Designing a small helical binder for shikimate kinase

The target is shikimate kinase from a SAR86 cluster bacterium: MNIFIVGPMGSGKSTVGKIIANELFLSFLDTDDEIEKSTGVTIDWIFDLEGEEGFRKRESSILRDLAEKNSIVLSTGGGIILCDKNRDLLSARGTVFYLDTPIDIQLERTSKDQDRPLLKDGDPKQILTDLHEKREDLYHSVADYVVETSNKSSQEVANEIIKLVKSYG

The starting design is a 77-residue minibinder: SREELIELAEKAMELAEEIMEKFPDSEYYELLKAMYEMLSRKRERIKKAASEEYYPYYREEFLKARNRLIEIYEELQ

Here is the predicted structure of the unmutated complex.
């Protein structure tokens, strides 16, 4: 059983994913962490030297490796769904949960993190709004289930996913 | 084949709809709705151009969904 978590930056994917993995006795993985492990450098460094195009190539490559595994919870980068082959792989190899998070909550959570390459240059709220408009349909197109996160703790969001997975059998 | 997968998904969706119509107040209603939507989205991805190498994974998932729906239907009768 593979659980894949998609959604924008600031949606809590990694925190929620760690809770689910611990409670279901699955291995937790994060695509950004695995890219950093495989390259030996930070995501920020990859964007600075290789640009977004270079990062997306590495992101797709790491996803292919990780999706071959079983019994994982995978937290994915917010832009993972931009590539159609990534969406095919996510849909085929796991159960996909979209964490639908309002822009104001995304903004609040990302304001505490200074190392977000896509937010460096410009108004963070406008950038998050533009990303939402570009990506919303893609998240919905790949998601098996949508979880609204507003007014819920990471534990409550995780519990909702765990309950659904257990009820499915 | 692609057509066989689509038919399997559609038959499971019909079963989910039948259960929801017969038992609209069951404790499973939200799960049934969610399963219907998941089957529909994966069916659309198969129609659109999912790689044939992934067909065994889709087939396994659709069979699991169907078997779960049969279990729910039997429990509610």
């Amino acid at each position: 059983m593979n659980i894949f978590i998609v959604g924008p930056m600031g949606s809590g994917k990694s925190t929620v994913g760690k809770i689910i993995a611990n409670e279901l006795f699955l291995s937790f993985l994060d695509t950004d962490d695995e890219i950093e492990k495989s390259t030996g450098v930070t995501i920020d460094w990859i964007f600075d030297l290789e640009g977004e195009e270079g990062f997306r190539k590495r992101e797709s490559s790491i996803l292919r490796d990780l999706a071959e595994k079983n019994s994982i919870v995978l937290s994915t980068g917010g832009g993972i769904i931009l590539c159609d082959k990534n969406r095919d792989l996510l849909s085929a190899r796991g159960t996909v949960f979209y964490l639908d998070t309002p822009i104001d909550i995304q903004l609040e959570r990302t304001s505490k993190d200074q190392d977000r390459p896509l937010l460096k240059d410009g108004d963070p709220k406008q950038i998050l709004t533009d990303l939402h408009e570009k990506r919303e349909d893609l998240y919905h197109s790949v998601a098996d289930y949508v979880v609204e996160t507003s007014n819920k703790s990471s534990q409550e969001v995780a519990n909702e996913i765990i309950k659904l997975v257990k009820s499915y059998g | 084949s692609r057509e066989e997968l689509i038919e399997l998904a559609e038959k499971a969706m019909e079963l989910a709809e039948e259960i929801m119509e017969k038992f609209p107040d069951s404790e499973y209603y939200e799960l049934l709705k969610a399963m219907y939507e998941m089957l529909s989205r994966k069916r659309e991805r198969i129609k659109k151009a999912a790689s044939e190498e992934y067909y065994p994974y889709y087939r396994e998932e659709f069979l699991k969904a169907r078997n779960r729906l049969i279990e729910i239907y039997e429990e509610l009768q």

The site takes in the target's helical stretch from D88 to R93, the region from S141 to strand residue Y145, and the final helix around S167 and Y168. The binder faces it with its second and third helices. All structures and outcomes here come from computation, and none has been measured. Each round mutates the reference, meaning the best design so far. Mutated residues are always the binder's, and their partners the target's.

What does Y58E do in the first round? Y58, on the third helix, hydrogen-bonds to S91 and rests against S91 and A92. The variant is expected to be a much weaker binder and is dropped. It has no reliable docked position, perhaps because glutamate gives up the ring and brings negative charge near the target's D88.

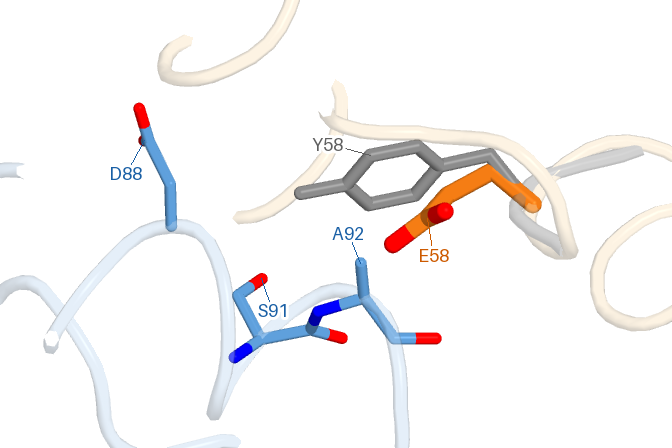
Y58E overlaid on the reference pose near target D88, S91 and A92, with the old side chain gray, the new one orange and target residues blue. Each close-up shows one of several predicted models, with close polar atoms joined by dashes; the text counts only contacts that most of the models share.

How do M38R, R41N, R45T and A50H fare together? On the second helix, M38 lies against D144, Y145 and Y168, R41 bonds to the backbone of A143 and D144, and R45 forms salt bridges with D84 and D88. Loop residue A50 grazes D88. The set is computed to be unfavorable and is discarded. R38 bonds to G94 and T95, H50 to D84, and N41 still to D144. The lost Y145 packing and salt bridges may outweigh the gains.

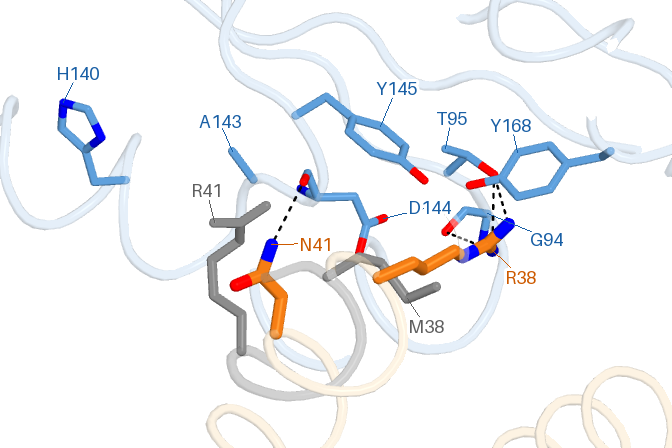
M38R and R41N with target G94, T95, A143, D144, Y145 and Y168.

What about M38Q with R68T? M38 covers D144, Y145 and Y168, while R68, on the third helix, leans on Y168 and bonds to the backbone of S167. This pair is computed to be highly unfavorable, so the reference stands. No trustworthy complex emerges, possibly because both mutations withdraw packing from Y168.

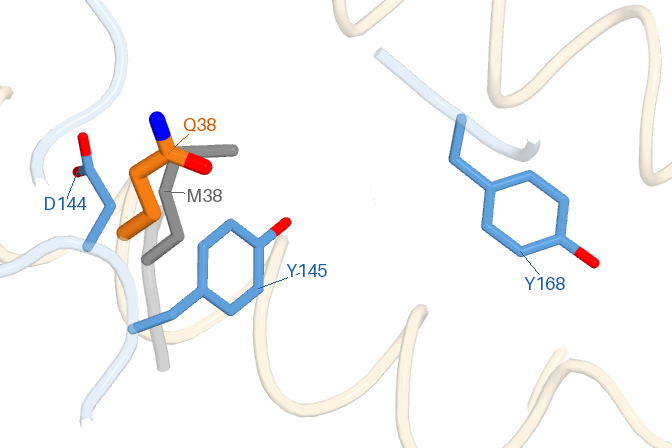
M38Q beside target D144, Y145 and Y168.

Does E61Q make a difference? E61, on the third helix, only brushes Y168. The variant is expected to be a stronger binder and becomes the reference. Q61 hydrogen-bonds to the backbone of S91 and A92. The likely reason is that its amide can donate hydrogen bonds to carbonyl oxygens, which a charged glutamate cannot.

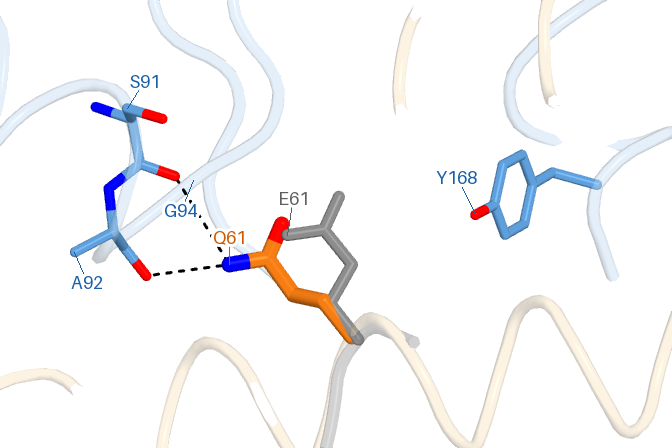
E61Q among target S91, A92, G94 and Y168.

What follows from A34E and M35L? These second-helix residues sit against Y145 and Y168, respectively. A weaker binder is expected, and neither mutation is kept. Both new residues retain the same partners, so the contacts leave the result unexplained.

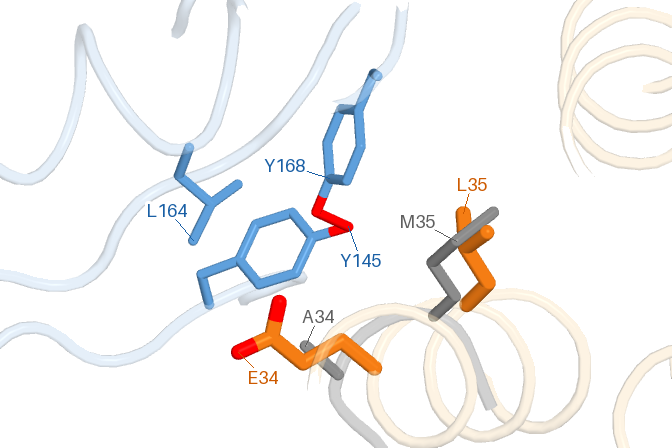
A34E and M35L with target Y145, L164 and Y168.

How does the design respond to L31N, K42A, R45N and Y57Q? L31 touches S167, and K42 pairs with D144 while bonding to the backbone of S91 and G94. R45 bridges to D84 and D88, and Y57 packs against and bonds to R93. The combination is computed to be strongly unfavorable and is set aside. Its placement is uncertain, plausibly because so many anchors go at once.

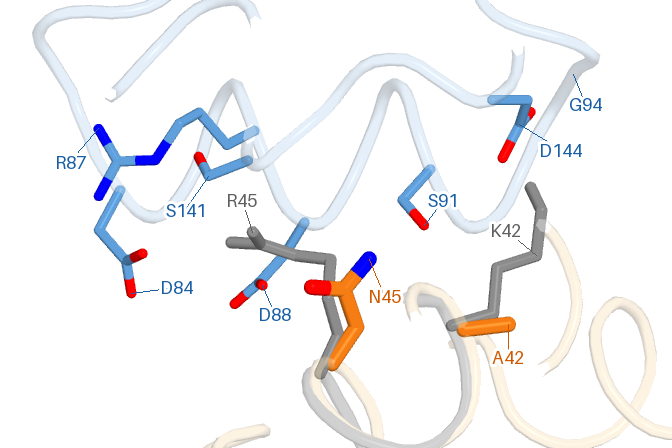
R45N and K42A overlaid on the reference pose near target D84, D88, S91, G94 and D144.

And K42S with R45Y? K42 and R45 supply the salt bridges to D144, D84 and D88. The result is expected to be a far weaker binder, leaving the reference unchanged. Again no dependable binding mode appears. Removing both positive charges from beside these aspartates is a likely cause.

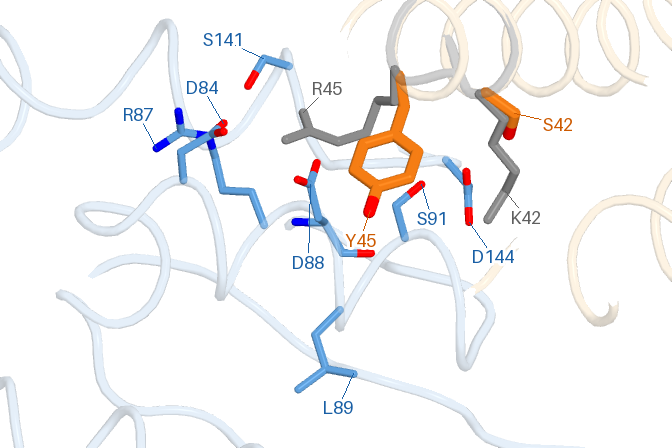
R45Y and K42S overlaid on the reference pose near target D84, D88, S91 and D144.

What is the effect of Y57I? This third-helix tyrosine lies along R93 and hydrogen-bonds to it. The mutation is computed to be unfavorable and is not retained. I57 touches A92 instead, and the binder's K42 loses its bond to G94. A flat ring probably suits the arginine better than a short, branched side chain.

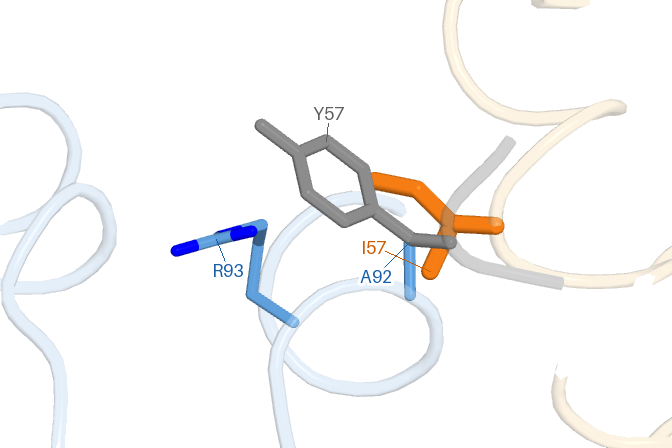
Y57I next to target A92 and R93.

What happens with R45S alone? R45 pairs with D84 and D88, though it also lies near the like-charged R87. The variant is expected to be a weaker binder and goes no further. S45 gains a hydrogen bond to S91, which apparently does not repay the lost salt bridges and packing in this design.

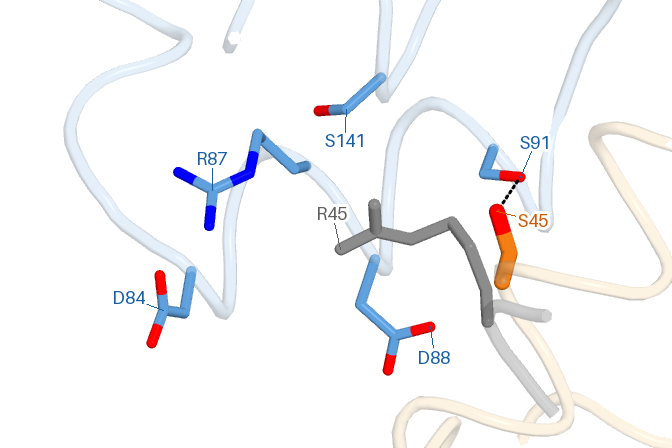
R45S with target D84, R87, D88, S91 and S141.

Do A49Y and S51A matter? Both positions lie in the loop between the two contacting helices, and neither has a steady partner. The pair is computed to be favorable and enters the reference. Y49 packs against D88, the backbone of A51 bonds to it, and the binder's Y58 trades its S91 bond for one to the D88 backbone. Drawing the loop into the interface may explain the gain, though the mutations cannot be credited separately.

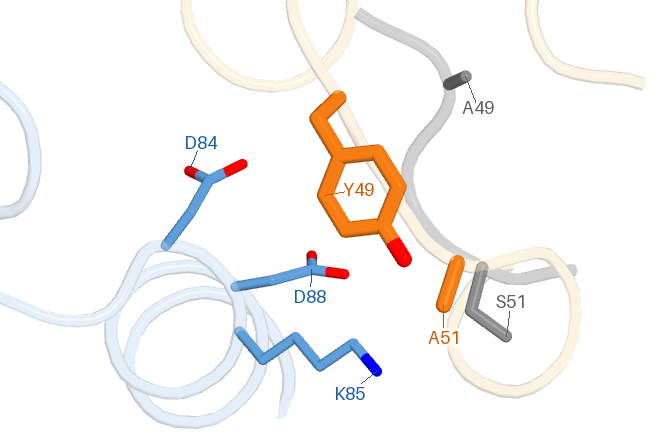
A49Y and S51A near target D84, K85 and D88.

How does Y54R turn out? Y54, on the third helix, spreads over D88, L89 and A92. A much weaker binder is expected, so tyrosine stays. R54 keeps those neighbors and adds a salt bridge to D88, but the binder's K42 loses its G94 bond and D144 packing, and its K64 leaves Y168. The ring may seat the whole binder in a way flexible arginine cannot.

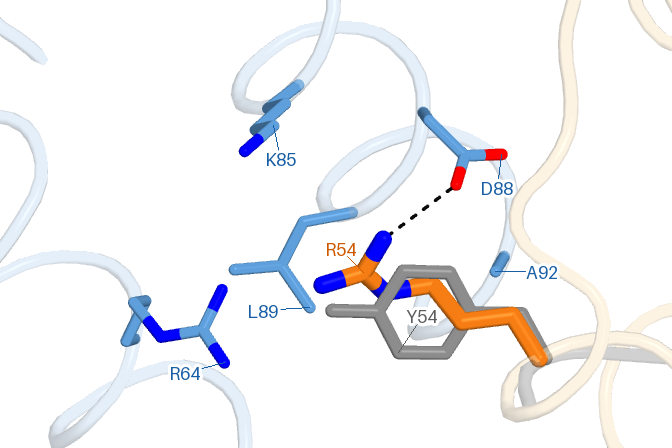
Y54R with target K85, D88, L89 and A92.

What comes of A65P and R68H? A65 skims Y168, while R68 rests on it and bonds to the backbone of S167 and Y168. Together they are computed to be unfavorable and are dropped. P65 has no steady contact, H68 hardly reaches Y168, and the binder's Q61 loses its S91 bond. Histidine may be too short, and proline may distort the helix.

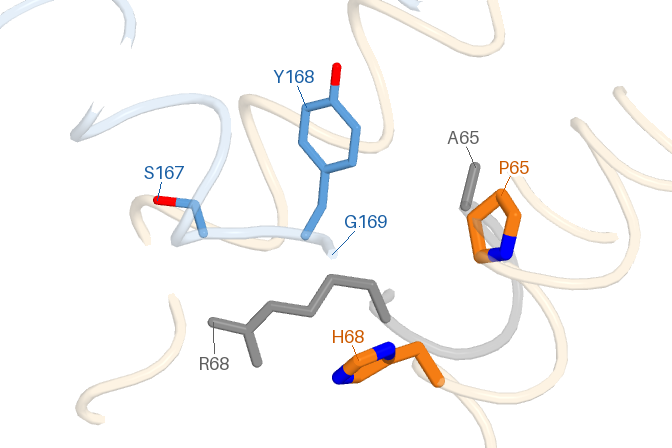
R68H and A65P beside target S167, Y168 and G169.

Where do R41V, R45N, Y49L and R66L lead? R41 bonds to the backbone of A143. R45 by now faces S91, S141 and V142, without its earlier salt bridges. Y49 covers D88, and R66 has no steady partner. This design is expected to be a stronger binder and takes over as the reference. N45 bonds to S91 and the S141 backbone, L49 still covers D88, and the binder's Y58 returns to S91. V41 makes only glancing contact, and L66 nothing lasting. A compact amide may suit the surroundings position 45 now has, but no mutation is isolated.

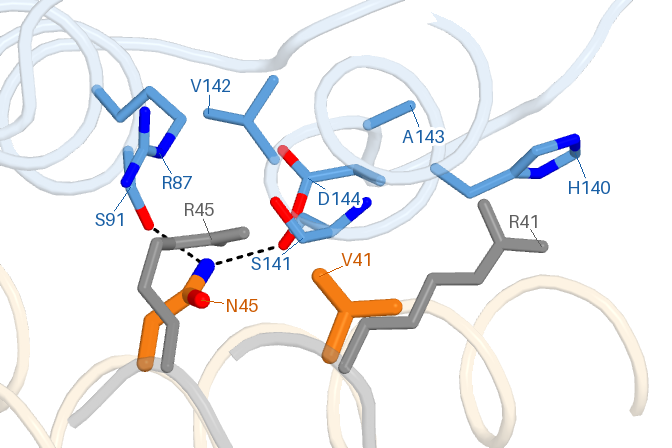
R45N and R41V with target S91, S141, V142, A143 and D144.

What do V41R, L49A, Y54N and Y57F bring? V41 grazes S141 through D144, L49 lies on D88, Y54 covers D88, L89 and A92, and Y57 rests on R93. The set is computed to be very unfavorable and is not adopted. R41 regains backbone bonds, N54 bonds to D88 and R93, and F57 packs on A92 and R93. However, A49 scarcely reaches D88 and position 54 leaves L89. Lost packing is a plausible cause, consistent with Y54R.

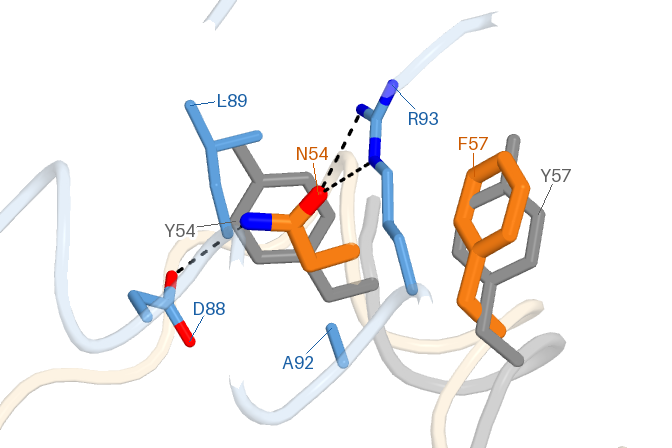
Y54N and Y57F with target D88, L89, A92 and R93.

How do V41Y and L49H compare? V41 lightly touches S141 through D144, and L49 packs against D88. The variant is expected to be a far weaker binder and is discarded. No reliable complex is predicted, so the cause is unclear, though tyrosine may crowd position 41.

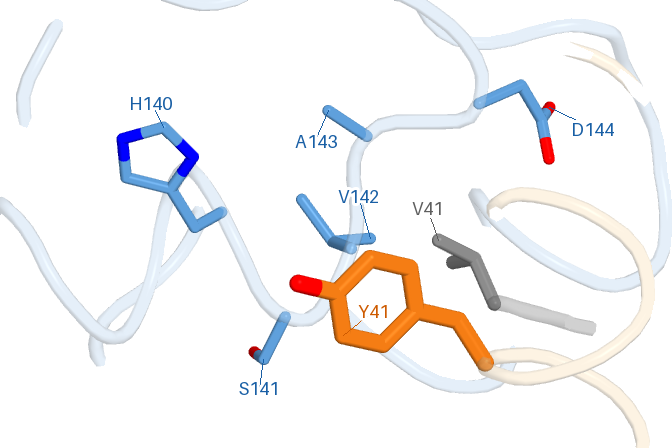
V41Y beside target H140 through D144.

The best design overall carries R41V, R45N, A49L, S51A, E61Q and R66L. It has a confidently modelled interface and is expected to be a much stronger binder than the start: SREELIELAEKAMELAEEIMEKFPDSEYYELLKAMYEMLSVKRENIKKLAAEEYYPYYREQFLKALNRLIEIYEELQ

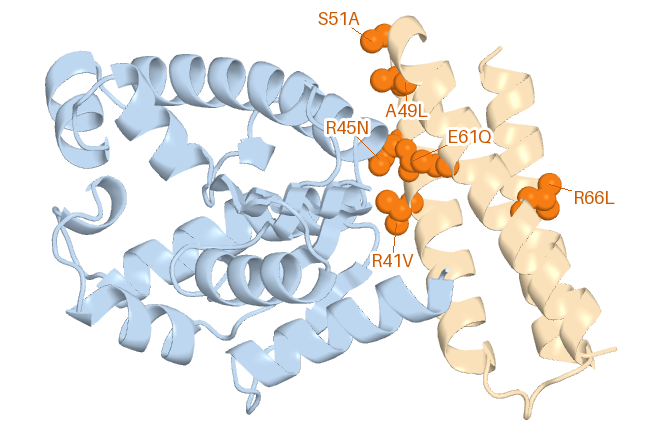
The final complex, with the target pale blue, the binder pale orange and side chains that differ from the start as orange spheres.

What does this target want from a binder? The predictions favor tyrosines at binder positions 54, 57 and 58, covering the target's D88 to R93, and a neutral hydrogen-bond donor at 61 for the backbone around A92. Evidence from grouped mutations also favors nonpolar L31, A34, M35 and M38 against the Y145 and Y168 patch, lysine at 42 for D144, and a long arginine at 68 reaching S167 and Y168. Leucine or tyrosine at 49 can cover D88. Position 45 depends on context, with arginine preferred to serine before the loop mutations and asparagine fitting afterward.

The predictions argue against glutamate at 58 or 61, proline within the third helix, and trading the tyrosine rings or M38 for polar side chains. Here, an extra hydrogen bond or salt bridge seldom appears to repay lost packing.